# A helical minibinder for a Vagococcus recombinase

The target, a recombinase family protein from Vagococcus, presented a mixed chemical problem. Leucine, isoleucine and methionine side chains lay beside polar amides, charged groups and exposed loop backbone. A binder had to cover the greasy surface without stranding those polar groups away from water.

Target sequence, possibly a single domain: MKVGYTADSVAAISLREVCQEVSLIKPEDNNAAHFLEFIAKNVENEIVAFSLIDLNLQLIQLLPGLRLLHEQGKSLILLEKGVLGEISDEVTTSALYQMAVMEEEIMRSRTMEGIENARKKGLIAGRPKINERVVEKIRSLYASRQKTIREIADICGVSVGTAYKYATQEEKT

Starting binder, with 64 residues and two helices facing the target: MDDREILEAYRRYLDLYREFVKNARKTVKDPEERRIVIKAVVKIFVQLFQQFLRRRRRRRRRRQ

Computed backbone of the complex, before any changes:
Amino acid sequence: MKVGYTADSVAAISLREVCQEVSLIKPEDNNAAHFLEFIAKNVENEIVAFSLIDLNLQLIQLLPGLRLLHEQGKSLILLEKGVLGEISDEVTTSALYQMAVMEEEIMRSRTMEGIENARKKGLIAGRPKINERVVEKIRSLYASRQKTIREIADICGVSVGTAYKYATQEEKT
Amino acid sequence: MDDREILEAYRRYLDLYREFVKNARKTVKDPEERRIVIKAVVKIFVQLFQQFLRRRRRRRRRRQ
């Protein structure tokens, strides 16, 4: 079964010519969450978009849905390929997924660089304001030798990285 | 026309392309397969840039 996704009522007409169902969403609802929800709901079907231009989602917005398609070995079918021409939907979907993953990594890398630069300059609170009682609890649990760092993180409601940091480092407060 | 937005979009896509080529050299060993994947990425960038221009025109559209 082919199912279509679009926020454009004109594109929906074309999609209905080849799809048994078309999800026509409001433009303001065309976002990462709704795209992912549509993919997840229809993962057993053939998923169709009119074109990349019509889909009108940035790579980072596509990423959650593309990851699910990738994990399921599925492709996004494009009715209008434009300059993609003879490139298959399979290659296009794989390339889109890899590009989205790379954009996420670039964004993450730039964010970490900005945080590090601000910490060096003291411009933002890069020092976590963790409760002293939580830090003491982390250190106490670690010293007991009965809990893994992962278990300590769960007990204290902190990340594994935070638990490790305070379990092995001196805290000033 | 806001030339700054266009230049920022172009730079973002160029950075992404450079990272993709770097990763493809490490992960795709077959030169012909690598060439096909890079060709696909270039064409996808064209589509994404057209998508950006479409969104930009909607934001700049004058009163009807």

All structures and binding outcomes here were computed, and none had experimental support. Each mutant was made from the best design so far, called the reference, and compared with it. Mutations always refer to the binder.

## Along the second helix

Arg58His changed a residue near the binder's C-terminus that only grazed target Asn56. What it produced, in the prediction, was essentially unaltered binding. The histidine found no lasting partner, which suggested that the position contributed little. The reference was unchanged.

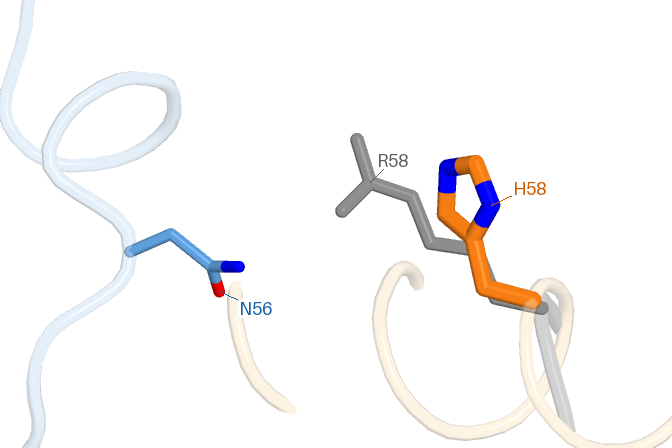
Arg58His beside target Asn56, with the old side chain gray, the new one orange and target residues blue. The close-ups each come from a single predicted structure, whose polar contacts are dashed; some don't hold up in repeat predictions, and the text doesn't count them.

Phe45Leu replaced an aromatic ring that made only glancing contact with target Met99. In its presence, predicted binding appeared enhanced. The leucine settled against Met99, although binder Leu16 lost that methionine and binder Ile44 lost target Ala95. A smaller, more flexible side chain probably fitted the methionine better than the ring had. This mutant became the reference.

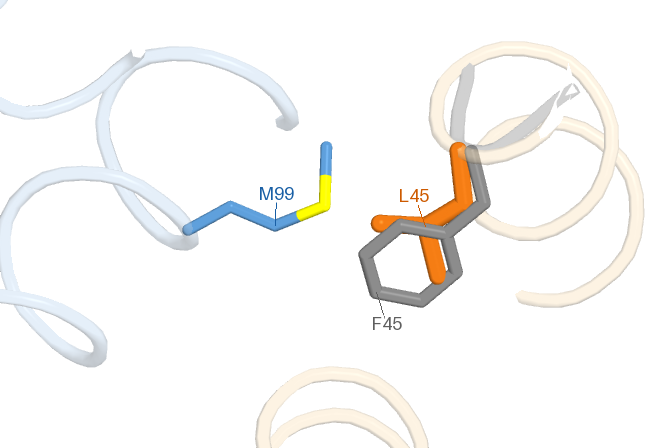
Phe45Leu and target Met99.

Val41Ala trimmed a residue one turn away that also rested on target Met99. There was reason to expect that it made binding stronger. Alanine still reached Met99, and binder Ile44 regained target Ala95, while binder Gln47 lost target Leu84. Removing the branch may have let the helices sit together more comfortably. The mutation was carried forward.

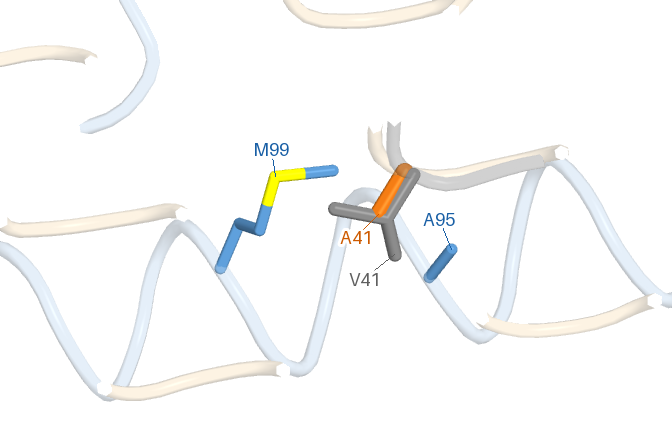
Val41Ala with target Ala95 and Met99.

## Both helices and the target's loops

Asp15Gly/Phe20Thr/Ala40Gly/Gln51Ala spanned the interface. Asp15 had formed a salt bridge with target Arg110, Phe20 had covered target Ala95, Gln98, Met99 and Met102, and Ala40 had met target Ile87. Gln51 had hydrogen-bonded to the backbone of target Leu52 and touched Ile53 and Asn56. The computed result was far weaker binding than the reference, with no reliable placement of the binder. Lost contacts and two helix-destabilizing glycines were plausible causes, but could not be separated. The mutant was dropped.

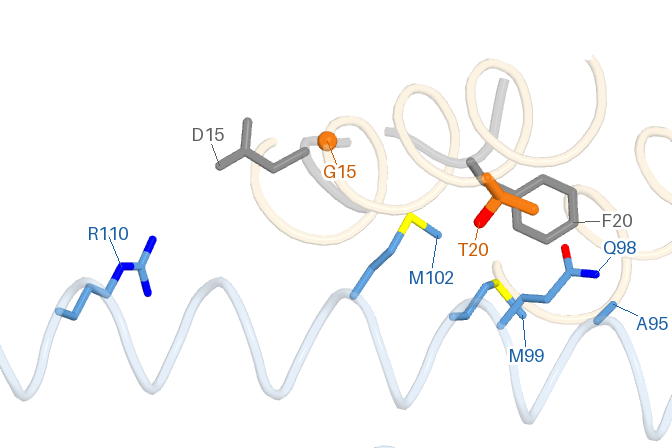
Phe20Thr and Asp15Gly with target Ala95, Gln98, Met99, Met102 and Arg110.

Gln47Ile removed an amide that hydrogen-bonded to the backbone of target Lys81, on a side chain lying against target Leu52 and Val83. Given this mutation, predicted binding stayed level. Isoleucine touched target Leu52, Ile53, Val83 and Leu84, while binder Ile44 lost Leu52 and binder Gln51 lost target Asn56. The added nonpolar contact apparently balanced the losses, and the reference stood.

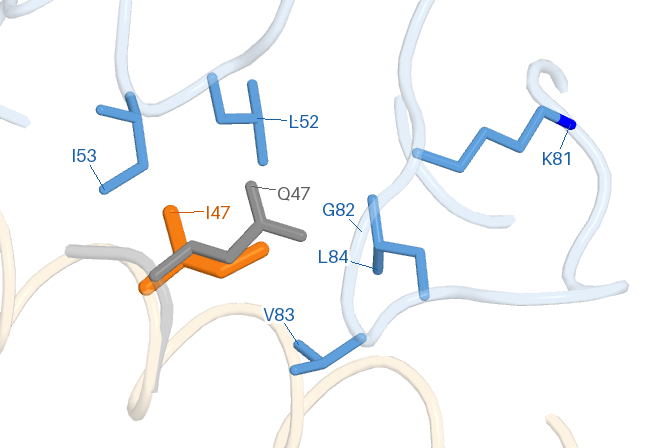
Gln47Ile among target Leu52, Ile53, Lys81, Val83 and Leu84.

Leu16Ile/Phe20Val/Gln47Ile/Arg56Val combined that substitution with three others. Leu16 had touched target Met102 and Glu103, Phe20 had covered the patch from target Ala95 to Met102, and binder Arg56 had no regular partner. For this variant, the modelled strength of binding shrank. Ile16 met target Met99 and Glu103, Ile47 repeated its earlier contacts, and Val56 stayed unengaged. Val20 reached only target Met102, making the missing ring a likely cause. The set was not kept.

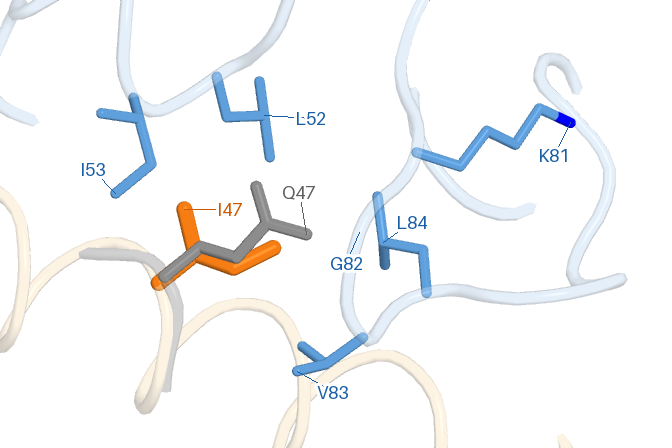
Gln47Ile in the combined mutant, with target Leu52, Ile53, Val83 and Leu84.

Leu16Ile was next made alone, replacing the leucine that lay against target Met102 and Glu103. What it produced was roughly unaltered predicted binding, so the reference remained. Isoleucine exchanged Met102 for Met99, and binder Glu19 took up Met102, with scattered gains and losses elsewhere. As Leu16Ile and Gln47Ile were each neutral singly, suspicion for the previous result fell further on Phe20Val, though it was never isolated.

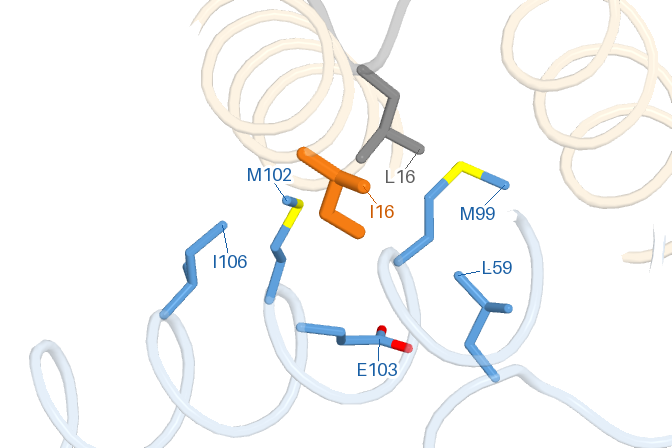
Leu16Ile with target Met99, Met102 and Glu103.

Asn23Met/Lys39Met/Ala40Met/Arg55Ser introduced three methionines and a serine. Asn23 had touched target Met102, Ala40 had rested on target Ile87 with Lys39 brushing it, and Arg55 had hydrogen-bonded to target Asn56. With these mutations, predicted binding appeared greatly diminished, and no dependable complex emerged. Methionine may have been too large for the space at position 40, but any of the changes could have contributed. None was retained.

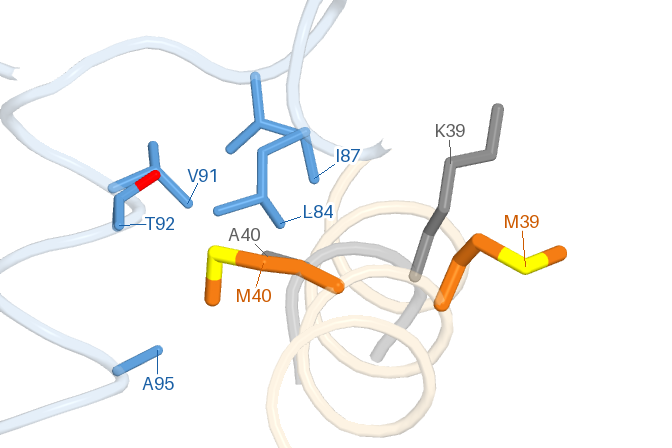
Ala40Met and Lys39Met near target Leu84, Ile87, Val91, Thr92 and Ala95.

## The middle of the site and its borders

Ile44Ser altered a side chain surrounded by target Leu52, Thr92, Ala95, Leu96 and Met99. There was reason to expect that it made binding far weaker. The model could no longer position the binder with confidence. A small hydroxyl side chain presumably left this largely nonpolar hollow unfilled and found little to bond with there. Ile44 stayed.

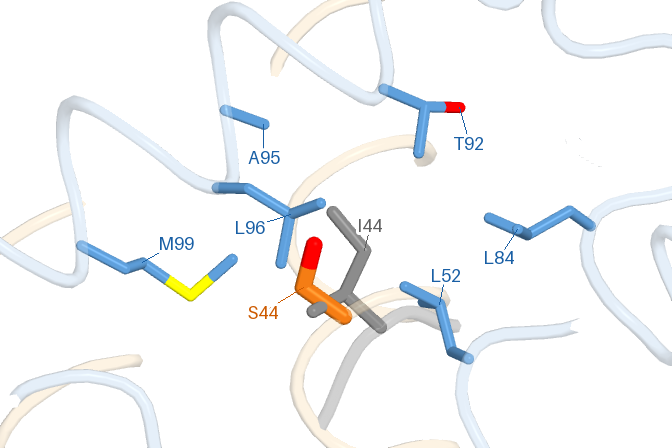
Ile44Ser overlaid on the reference pose, with target Leu52, Thr92, Ala95, Leu96 and Met99.

Gln47Tyr put an aromatic ring where glutamine had touched target Leu52 and Val83 and bonded to the Lys81 backbone. Taken alone, the variant was predicted to bind far less tightly than the reference and was discarded. Tyrosine met target Leu52 and Ile53 and hydrogen-bonded to the Leu52 backbone, but binder Gln51 lost its own bond there and binder Ile44 lost Leu52. Since isoleucine had managed without the Lys81 bond, bulk that disturbed the neighbors was the likelier problem.

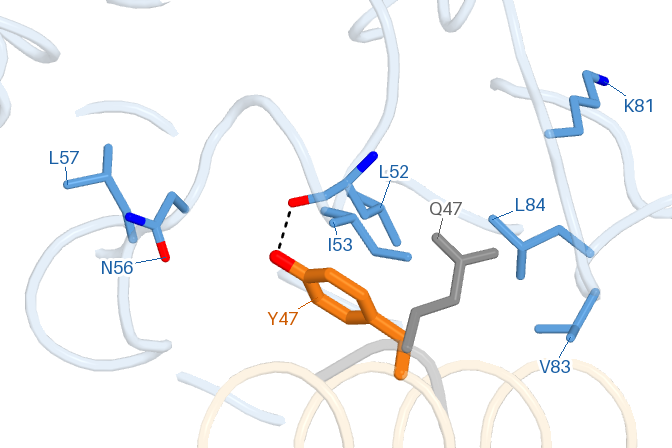
Gln47Tyr with target Leu52, Ile53, Lys81 and Val83.

Glu19Gln removed the charge from a first-helix residue that skimmed target Met102 and Ile106. Given this mutation, computed binding stayed level. Glutamine lay more closely against both residues without evident benefit, so the charge seemed unimportant. The reference kept Glu19.

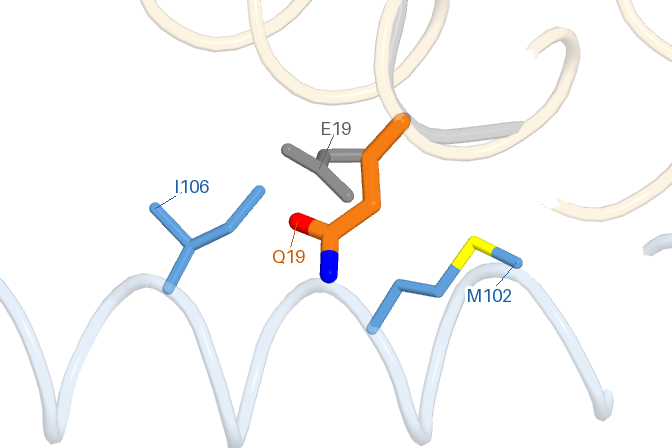
Glu19Gln with target Met102 and Ile106.

Gln47Arg placed a long, positive side chain at the glutamine's position between target Leu52, Val83 and the Lys81 backbone. For this variant, predicted binding strength shrank sharply, and it was set aside. Like tyrosine, arginine touched target Leu52 and Ile53 but lost Val83 and the Lys81 bond. Binder Ile44 also lost target Thr92, and new hydrogen bonds to the backbone of target Asn56 and Leu57 did not compensate. The position appeared to have limited room, and charge may have added to the cost.

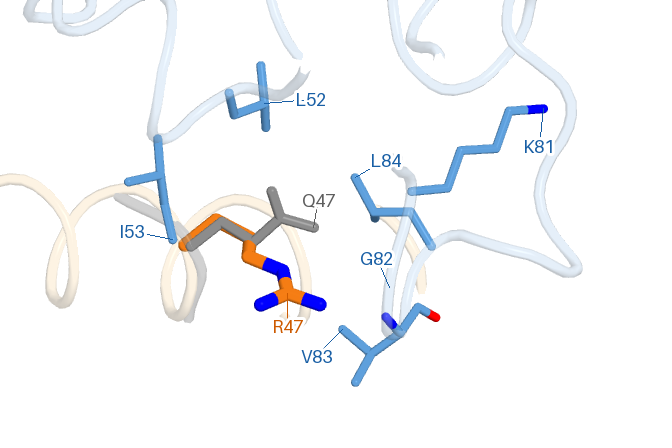
Gln47Arg with target Leu52, Ile53, Lys81 and Val83.

Ile36Leu/Lys43Tyr/Leu48Met/Gln51Ser ran along the second helix. Ile36 had no consistent partner, and Leu48 had touched target Leu59. Lys43 had lain across target Val83, Leu84 and Ile87, bonding to the Val83 backbone, while Gln51 had bonded to the target Leu52 backbone. What the set produced was weaker modelled binding, so it was dropped. Leu36 grazed target Ile87 and Val91, Tyr43 met target Lys81 and Leu84, Met48 added Leu52, and Ser51 bonded to target Asn56. The backbone hydrogen bonds from positions 43 and 51 disappeared, as did that from binder Gln47, which may have outweighed the new contacts.

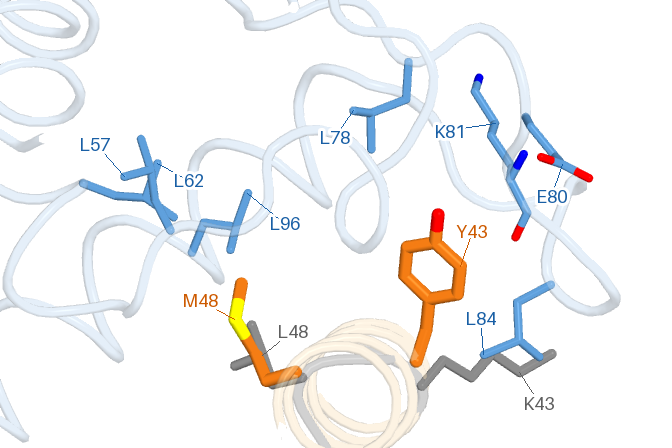
Lys43Tyr and Leu48Met with target Leu57, Lys81, Leu84 and Leu96.

## The first helix and the target's long helical face

Ala9Arg lengthened a first-helix residue that had no persistent target contact. In its presence, predicted binding appeared enhanced, and the mutant became the reference. The arginine only just reached target Gln58. It could in principle donate a hydrogen bond to that amide, but so faint a contact did not explain the gain.

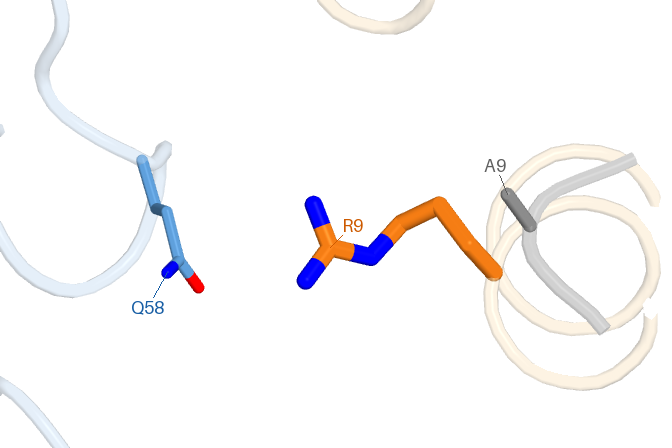
Ala9Arg and target Gln58.

Leu16Ile/Val37Phe/Gln47Ile/Arg55Asn joined two familiar substitutions to two new ones. In this reference, Leu16 had touched target Met99, Met102 and Glu103, and Val37 had grazed target Val91. Gln47 had held its usual Leu52, Val83 and Lys81 contacts, and Arg55 had bonded to target Asn56. There was reason to expect that the combination made binding stronger, and all four mutations were carried forward.

Phe37 spread across target Ser94, Ala95 and Gln98. Ile16 kept Met99 and Glu103, Ile47 kept Leu52 and Val83, and Asn55 preserved the Asn56 bond. Binder Arg9 now hydrogen-bonded to target Gln58 and binder Glu8 paired with target Arg110, although binder Ile44 lost Leu52 and Ala95. The ring's wider coverage was a plausible source of the gain, but no mutant tested it alone.

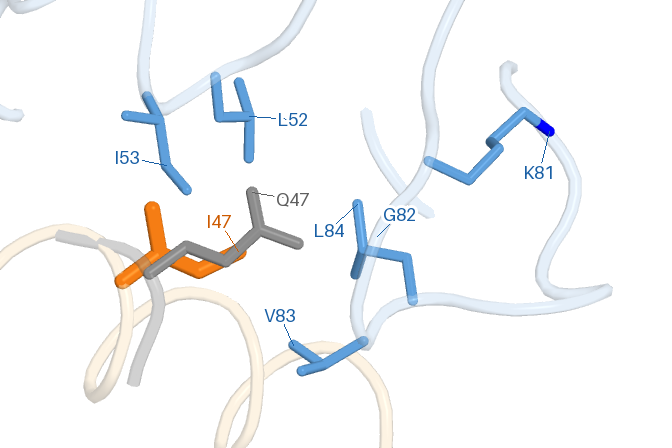
Gln47Ile in this combination, with target Leu52, Lys81 and Val83.

Arg11Trp/Phe37Val/Ala41Ile/Arg54Val included a reversal at position 37. Arg11 had sat near the like charge of target Arg110, Phe37 had covered target Ser94, Ala95 and Gln98, Ala41 had touched target Met99, and Arg54 had brushed target Ile53 and Asn56. This variant was expected to bind less tightly than the reference, which stayed in place. Trp11 skimmed Arg110, Val37 merely grazed target Val91, Ile41 still met Met99, and Val54 had no stable partner. Binder Asn23 and Gln51 lost hydrogen bonds to target Gln98 and Gln58, respectively. Losing the ring and restoring a branch at position 41 were both reasonable suspects.

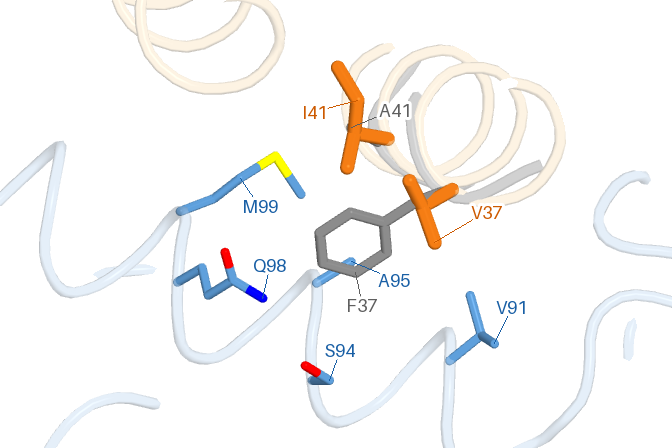
Phe37Val and Ala41Ile with target Val91, Ser94, Ala95, Gln98 and Met99.

Asp15Glu extended the acid that formed a salt bridge with target Arg110. Given this mutation, predicted binding stayed level, and it was not adopted. Glutamate kept the bridge and touched target Ile106, but binder Glu8 lost its own pairing with Arg110 and binder Arg12 lost target Met107. Either acid seemed adequate.

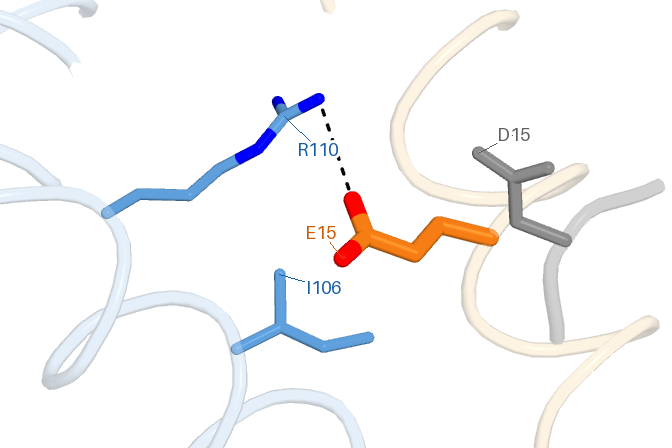
Asp15Glu with target Ile106 and Arg110.

Glu19Met replaced the acid lying against target Met102 with a nonpolar chain. For this variant, modelled binding strength persisted at about the same level. Methionine reached target Met102 and Ile106, while binder Asn23 lost Met102. As with glutamine, extra contact from this position brought no evident gain, and Glu19 remained.

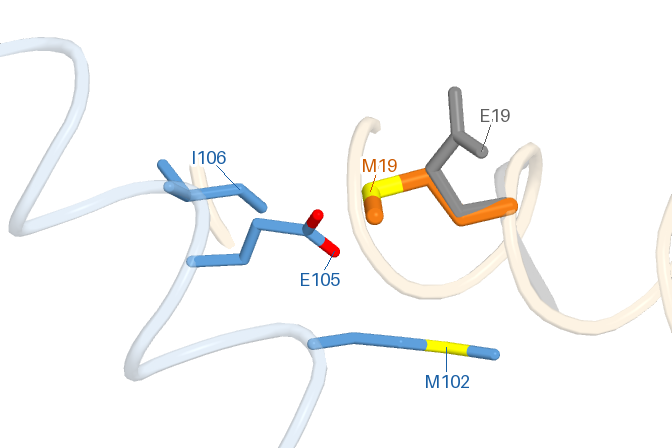
Glu19Met with target Met102, Glu105 and Ile106.

## The complex as a whole

The best design carried Ala9Arg/Leu16Ile/Val37Phe/Val41Ala/Phe45Leu/Gln47Ile/Arg55Asn. It was predicted to bind far better than the starting binder, with a confidently modelled interface.

Final sequence: MDDREILERYRRYLDIYREFVKNARKTVKDPEERRIFIKAAVKILVILFQQFLRNRRRRRRRRQ

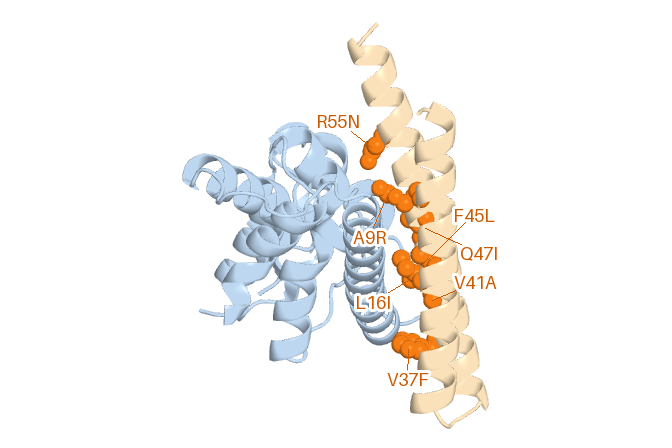
The final complex, with the target pale blue, the binder pale orange and side chains that differ from the start shown as orange spheres.

The predictions favored a closely fitted nonpolar center. Binder Ile44, against target Thr92, Leu96 and Met99, had the clearest support as an anchor. Around Met99, smaller side chains did better, with alanine preferred to valine at binder position 41 and leucine to phenylalanine at 45. Binder Phe20 and Phe37 covered the target helix from Ser94 to Met102, although their value was inferred only from combined mutants. Binder position 47 accepted glutamine or isoleucine, and position 16 leucine or isoleucine.

At the edges, the models favored arginine at binder position 9, near target Gln58, and accepted either acid at 15, opposite target Arg110. Binder Lys43 and Gln51, which bonded to the backbone of target Val83 and Leu52, looked worth preserving, while positions 19 and 58 tolerated the changes tried. The predictions argued most clearly against serine at 44 and bulky tyrosine or arginine at 47. More tentatively, they disfavored shrinking either phenylalanine or replacing the binder's Ala40 beside target Ile87.